# Editing an antibody against a DUF2147 protein

Our target is a DUF2147 domain-containing protein from Rhodobacterales.

Target sequence: MLALPVQADVVHGVWQTQPDDKGQIGHVRISDCGAALCGTIVRAYDKTGNEITTKNVGKQIVSKMTPTAGGAYEGRVLVPKFNRSLNGKMEVKGKRLKISGCLLGICNSRTWIRVN

Starting antibody Fv, with VH and VL each numbered sequentially: VH: QVQLVESGGGVAQPGRSLRLSCAASGFTFIGYAMHWVRQAPGKGLEWVAGIRSDGSNKYYTDSVKGRFTISRDNSRSTLYLDINSLRAEDTAVYYCARLEDEFLIISIDLWGLGTLVTVSS VL: DIQVTQSPSSLSAFVGDRVTITCRASQGINNNLNWYQQKPGRAPKLLISSLGILQRGVPSRFTASGSGTHFTLTISSLQPEDFATYYCQQFLNSLRFAFGGGTKVDIK

Structure prediction before any mutation:
């Protein structure tokens, strides 16, 4: 039986996504999923801060994340609208989490902000 | 059918003004940031202006700042470009363009057919 | 403003040729580079979106690659319907972007 997570995984918790072009944001919970880390969209909000229901709430958009050298993580990232899985990375610095996705060597990234 | 249809182009003299319109149909217009892109005869594509989905945050290329105004009416699913103080170099086909921004994927995925603005004395 | 340099400005090729179009961006932030095809008298259409993703209906002979500030579009075996002008485009953010100067691909 593995020891209780030592909270040494600084990426555990809830993270706020960057606003989309409607000003909507999501909250993504990152937690253990077996030996790896996963992230699920648990809530969405409109630009005025009101909680809203979207098709993406409940979707796991970060999966199979395992630590790499330098305090980063590698795994998979899902783009929900296109159902497109990418080679994913995440890296935390303070209250900021950089999420990256790559396909065939071409990469893009977003920055999420810790909620709790 | 998802489409964008521009109108309001035509021939105008320098110093005059025009309003271009872009009617959107077949999708939820308020969900998308929108752009104007122009193409002078025989030339390449030039980004002109962009506007956030809620009508806030507007950006313009330097050559049109102070003369052009981008706006939108989300209740009518319509994008506008007000072109003031027309110059000969504003002669171009003007395209309405939809931004697709889904997490790590961002593109201009829908274009109108364009409306021609000709500025001549 | 963002500067995007595209080369060559034009090329002529036979059907079946492999062609490569190059795009360089002044900034390498967020590799948000897209490719568009425009046929004469027609509006542009999205060919390949960021991350090198072919749009629906685009043949597999089109591929994109690149990193940092250097990107390429390759057509592995040029077909008659591929004669068009190709543009690359880089986003700085969702509200600001720039196009390359275009590459006209003509039949030889």
């Amino acid at each position: 039986m593995l020891a209780l997570p030592v909270q040494a995984d600084v990426v555990h918790g809830v993270w706020q996504t960057q606003p989309d072009d409607k000003g909507q944001i999501g909250h993504v919970r990152i937690s253990d999923c077996g030996a790896a880390l996963c992230g699920t969209i648990v809530r969405a909000y409109d630009k005025t801060g009101n909680e809203i229901t979207t098709k993406n709430v409940g979707k796991q958009i970060v999966s199979k994340m395992t630590p790499t050298a330098g305090g980063a993580y590698e795994g998979r990232v899902l783009v929900p609208k296109f159902n497109r899985s990418l080679n994913g990375k995440m890296e935390v610095k303070g209250k900021r989490l950089k999420i990256s996705g790559c396909l065939l060597g071409i990469c893009n990234s977003r920055t999420w902000i810790r909620v709790n | 059918q998802v489409q964008l249809v521009e109108s309001g182009g035509g021939v105008a003299q320098p110093g005059r003004s025009l309003r271009l319109s872009c009617a959107a149909s077949g999708f939820t217009f308020i969900g998308y940031a929108m752009h104007w892109v122009r193409q002078a005869p025989g030339k390449g594509l030039e980004w002109v202006a962009g506007i956030r989905s809620d009508g806030s945050n507007k950006y313009y290329t330097d050559s049109v700042k102070g003369r052009f105004t981008i706006s939108r009416d989300n209740s009518r699913s319509t994008l506008y470009l007000d072109i003031n103080s027309l110059r000969a170099e504003d002669t171009a086909v003007y395209y309405c363009a939809r931004l697709e921004d889904e997490f790590l994927i961002i593109s201009i995925d829908l274009w109108g057919l364009g409306t021609l603005v000709t500025v001549s004395s | 403003d963002i500067q995007v340099t595209q080369s060559p400005s034009s090329l002529s090729a036979f059907v079946g040729d492999r062609v490569t179009i190059t795009c360089r961006a002044s900034q390498g932030i967020n590799n948000n580079l897209n490719w568009y095809q425009q046929k004469p008298g027609r509006a542009p259409k999205l060919l390949i979106s960021s991350l090198g993703i072919l749009q629906r209906g685009v043949p597999s002979r089109f591929t994109a690659s690149g990193s940092g500030t250097h990107f390429t579009l390759t057509i592995s075996s040029l077909q008659p319907e591929d004669f068009a002008t190709y543009y690359c485009q880089q986003f700085l953010n969702s509200l600001r972007f720039a196009f390359g100067g275009g590459t006209k691909v003509d039949i030889k």

Every structure and outcome here comes from computation, and none from experiment.

## 1. VH Asp54→Gly

We begin in CDR-H2, where VH Asp54 forms a salt bridge with the target's Lys47. With glycine there, the binder is predicted to hold the target less firmly.

The variant finds no reliable binding position. Glycine gives up the charge pairing and loosens the backbone, and either could matter. The starting design remains our incumbent, the best so far.

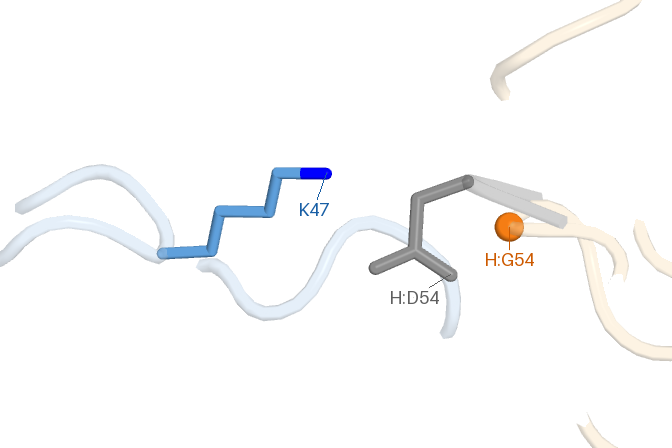
VH Asp54→Gly near the target's Lys47, with the old side chain gray, the new one orange and target residues blue. The close-ups each come from a single predicted structure, whose polar contacts are dashed; the text goes by what most predictions agree on, which may be fewer bonds.

## 2. VH Phe103→Met

In CDR-H3, VH Phe103 nestles against the target's Val79, Ile99, Arg110 and Trp112, and its backbone hydrogen-bonds to Arg110. The methionine variant's engagement with the target likely fades.

Its placement becomes uncertain. Methionine is hydrophobic too, but a flexible chain probably cannot fill this site as a broad, rigid ring does.

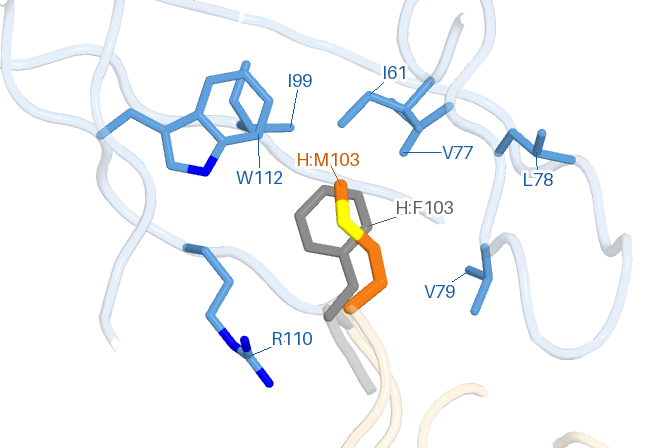
VH Phe103→Met among the target's Val79, Ile99, Arg110 and Trp112.

## 3. VL Gly52→Leu

Now to CDR-L2, where VL Gly52 just grazes the target's Ile106. We change it to leucine, and the predicted outcome for binding is a decline.

No dependable complex emerges. Leucine might have reached a hydrophobic neighbor, but perhaps there is no room, or the loop needs glycine's backbone freedom.

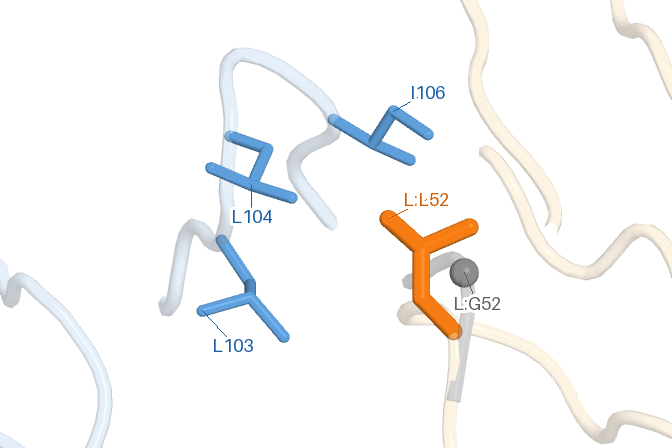
VL Gly52→Leu beside the target's Leu103, Leu104 and Ile106.

## 4. VH Ala33→Asp

VH Ala33, in CDR-H1, rests against the target's Asp21 and hydrogen-bonds to it through the backbone. Put aspartate there, and predicted binding is diminished.

We get no trustworthy arrangement to inspect. Plausibly, a larger side chain crowds this close contact, and two neighboring carboxylates would also repel.

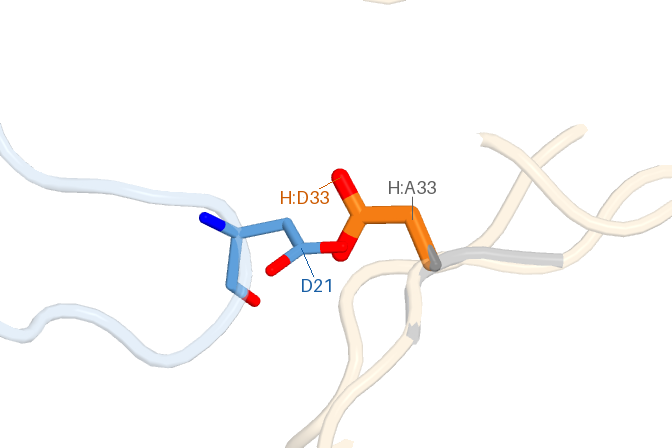
VH Ala33→Asp, overlaid on the incumbent's pose, beside the target's Asp21.

## 5. VH Leu99→Ile

VH Leu99, at the base of CDR-H3, only brushes the target's Asp21. With isoleucine, the binder is expected to hold the target less firmly.

The variant does not dock convincingly, and so faint a contact cannot explain that. Leucine's shape may help support the loop.

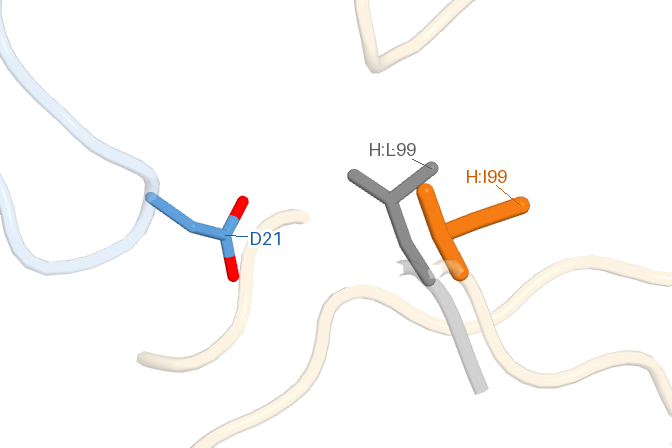
VH Leu99→Ile near the target's Asp21.

## 6. VH Arg52→Lys

Back in CDR-H2, VH Arg52 skims the target's loop at Asp20, Asp21 and Gly23. The lysine variant's predicted engagement fades.

Again, the placement is unresolved. A long, positive side chain sounds suitable beside two aspartates, but charge alone is apparently not enough.

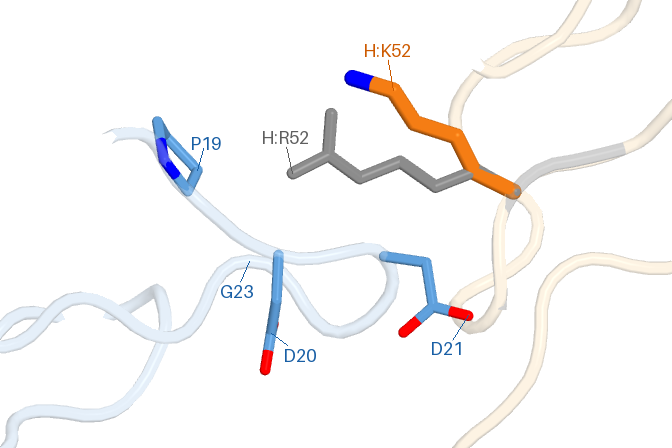
VH Arg52→Lys, overlaid on the incumbent's pose, near the target's Asp20, Asp21 and Gly23.

## 7. VH Tyr32→Gly

VH Tyr32, in CDR-H1, hydrogen-bonds to the target's Lys81. This edit removes the whole side chain, and the predicted outcome for binding is essentially no change.

Glycine lightly meets the target's Asp21 and Lys22, and VH Leu99 settles against Asp21. Meanwhile, VH Ser53 loses its backbone-to-backbone bond with Asp21, VH Glu100 leaves the target's Phe82, and VH Glu102 leaves its Val79. The tyrosine seems dispensable, but we gain nothing, so the incumbent stays.

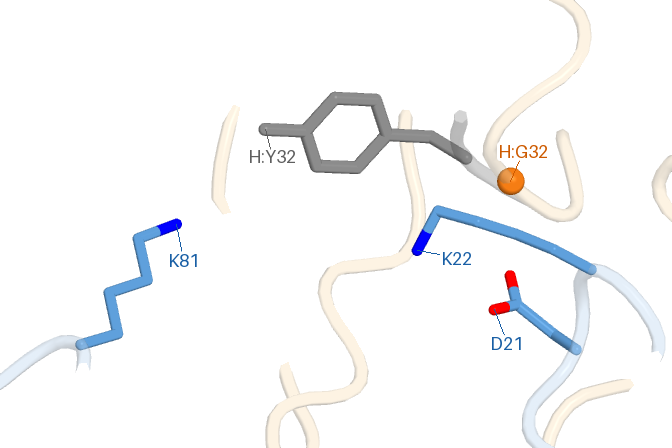
VH Tyr32→Gly with the target's Asp21, Lys22 and Lys81.

## 8. VH Ala33→Arg

We return to VH Ala33, snug against the target's Asp21, and this time offer the opposite charge. With arginine, predicted binding is diminished.

No clear binding position appears. Since both charges fare worse than alanine, limited space is the simpler inference.

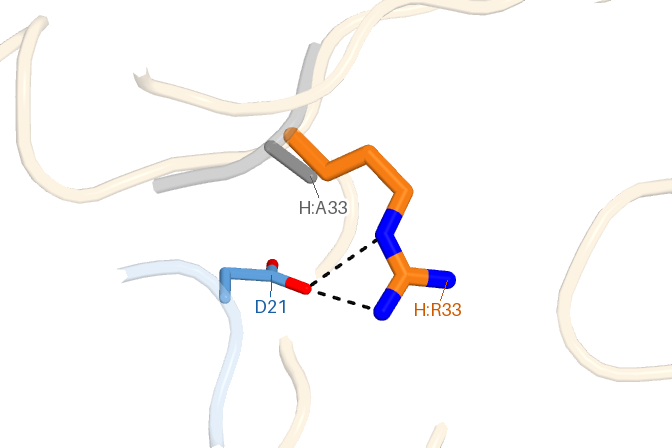
VH Ala33→Arg beside the target's Asp21.

## 9. VL Asn32→Ser

In CDR-L1, VL Asn32 hydrogen-bonds to Asn108, on one of the target's strands. With serine, the binder is predicted to hold the target more firmly.

Serine makes a hydrogen bond to the same partner, so the contacts alone don't explain the gain. A shorter polar group may simply fit more comfortably. This variant becomes the incumbent.

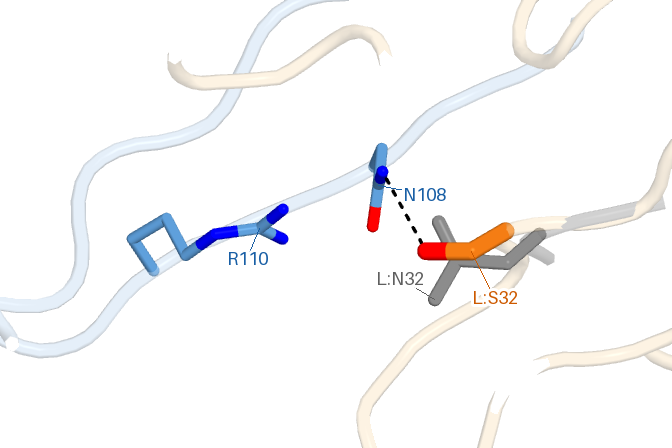
VL Asn32→Ser near the target's Asn108 and Arg110.

## 10. VL Ser50→Val

VL Ser50, in CDR-L2, has no consistent contact with the target. The valine variant's engagement likely intensifies.

Valine makes glancing contact with the target's Asn108. That is little to go on, but a compact hydrophobic group may fill spare space or steady the loop. We carry it forward alongside VL Ser32.

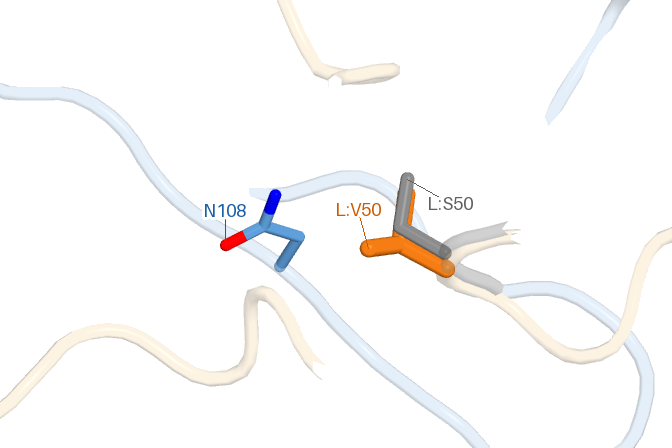
VL Ser50→Val near the target's Asn108.

## 11. VH Glu102→Tyr

VH Glu102, in CDR-H3, lies against the target's Val79, Lys81 and Phe82, with a hydrogen bond to the Lys81 backbone. We change it to tyrosine, and the modelled outcome for binding is a decline.

Tyrosine keeps those contacts and adds the target's Pro80. But look at its neighbors: VH Phe103 trades packing against the target's Arg110 for Val77, and VH Leu104 loses packing against the target's Leu86 and Asn108. The ring probably shifts the loop, costing more than it earns.

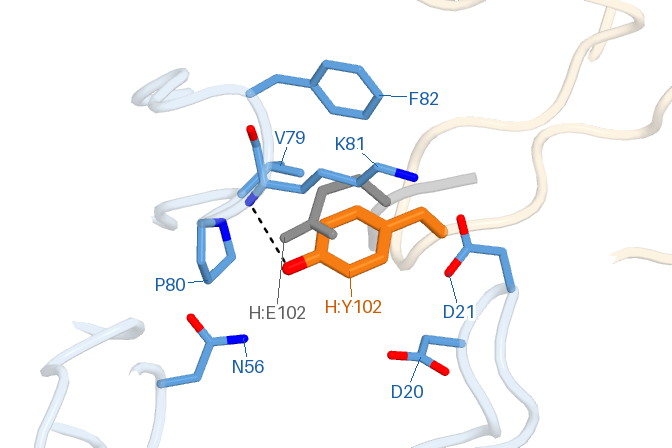
VH Glu102→Tyr against the target's Val79, Pro80, Lys81 and Phe82.

## 12. VH Leu99→Met

Here is VH Leu99 again, still in marginal contact with the target's Asp21. With methionine, predicted binding is diminished.

The contact stays just as faint, which leaves the loss unexplained. Isoleucine also fell short, so leucine's particular shape may matter within the antibody.

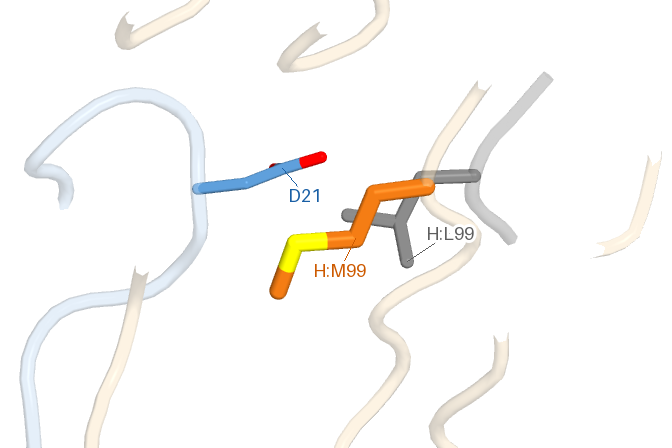
VH Leu99→Met near the target's Asp21.

## 13. VL Ile53→Val

In the incumbent, VL Ile53 of CDR-L2 leans on the target's Arg84 and Leu103. With valine, the binder is predicted to hold the target far less firmly.

Valine still meets Arg84 but no longer reaches Leu103. It is only one carbon smaller, yet that carbon seems to secure an important hydrophobic contact.

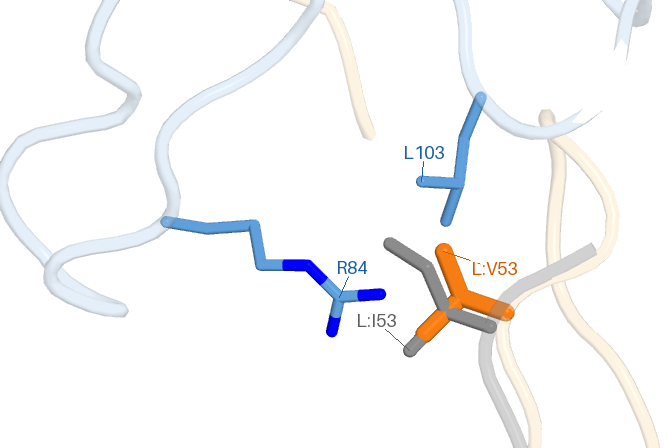
VL Ile53→Val with the target's Arg84 and Leu103.

## 14. VH Arg52→Ser

VH Arg52 now loosely skirts the target's loop from Asp20 through Gly23. The serine variant's predicted engagement intensifies greatly.

Serine sits directly against the target's Asp21. VH Ser53 gains hydrogen bonds to that residue, and VH Asn57 bonds to its backbone, although VH Ala33 loses its backbone bond. Remember that lysine, also long, did not help. A short side chain probably lets Asp21 settle into CDR-H2, and this becomes the incumbent.

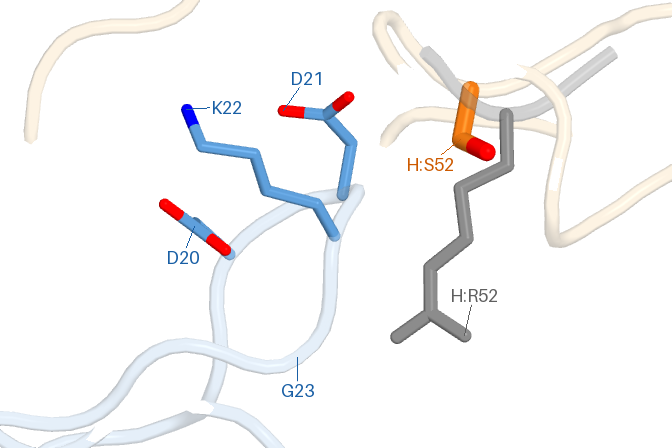
VH Arg52→Ser beside the target's Asp20, Asp21, Lys22 and Gly23.

## 15. VL Leu51→Trp

VL Leu51, in CDR-L2, fits against the target's Leu86, Cys107 and Asn108. We change it to tryptophan, and the predicted outcome for binding is a steep decline.

The ring keeps Leu86 and Asn108, loses Cys107, and spreads onto the target's Gly101, Cys102 and Leu103. CDR-H3 contacts change too. VH Phe103 loses packing against the target's Ile99 and Arg110 while gaining Pro80, VH Leu104 picks up Arg110, and VH Glu102 leaves the target's Phe82. The extra bulk probably pries the central interface out of alignment.

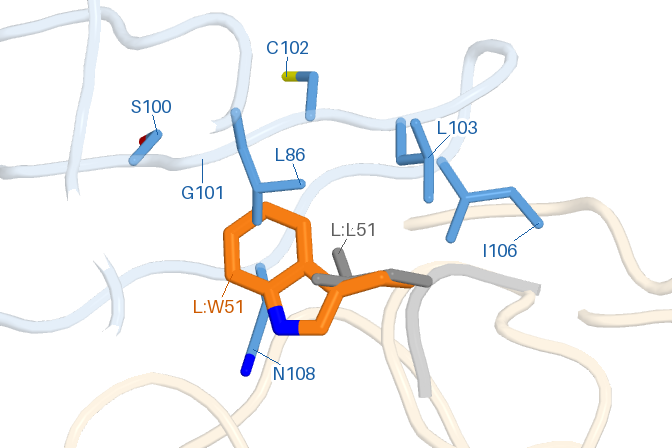
VL Leu51→Trp among the target's Leu86, Gly101, Cys102, Leu103 and Asn108.

## What this target wants

Our best design comes from step 14 and carries VL Asn32→Ser, VL Ser50→Val and VH Arg52→Ser. It is predicted to bind far better than the start, with a confidently modelled interface.

Final sequence: VH: QVQLVESGGGVAQPGRSLRLSCAASGFTFIGYAMHWVRQAPGKGLEWVAGISSDGSNKYYTDSVKGRFTISRDNSRSTLYLDINSLRAEDTAVYYCARLEDEFLIISIDLWGLGTLVTVSS VL: DIQVTQSPSSLSAFVGDRVTITCRASQGINNSLNWYQQKPGRAPKLLISVLGILQRGVPSRFTASGSGTHFTLTISSLQPEDFATYYCQQFLNSLRFAFGGGTKVDIK

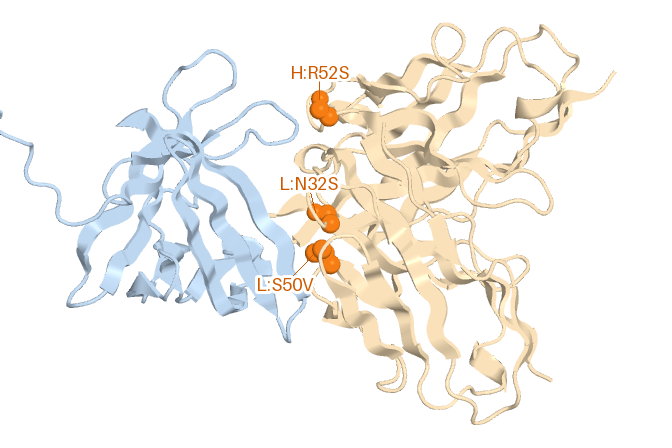
The final complex, with the target pale blue, the binder pale orange and the side chains that differ from the start as orange spheres.

The predictions favor a hydrophobic center supplied by CDR-H3. Keep an aromatic ring at VH Phe103, against the target's Val77, Val79, Ile99, Arg110 and Trp112. VH Leu104 and Ile105, never edited here, extend that surface, while the backbones of Phe103 and Leu104 bond to the target's strand at Arg110 and Asn108. Glutamates at VH 100 and 102 meet the short helix bearing the target's Lys81 and Phe82.

Around the target's Asp21, the predictions favor small residues: alanine at VH 33 and serine at VH 52, with VH Ser53 and Asn57 providing hydrogen bonds. VH Asp54, which ends up against the target's Lys22, is preferred to glycine, and VH Leu99 to its close relatives.

On VL, they favor serine at 32, valine at 50 and glycine at 52, with carefully sized aliphatic side chains at the contact points: Leu51 for the target's Leu86, and Ile53 to reach its Leu103.

What they discourage is a long side chain added just to complement Asp21's charge, a trimmed side chain that loses its hydrophobic partner, and a large ring that gains contacts while unsettling CDR-H3.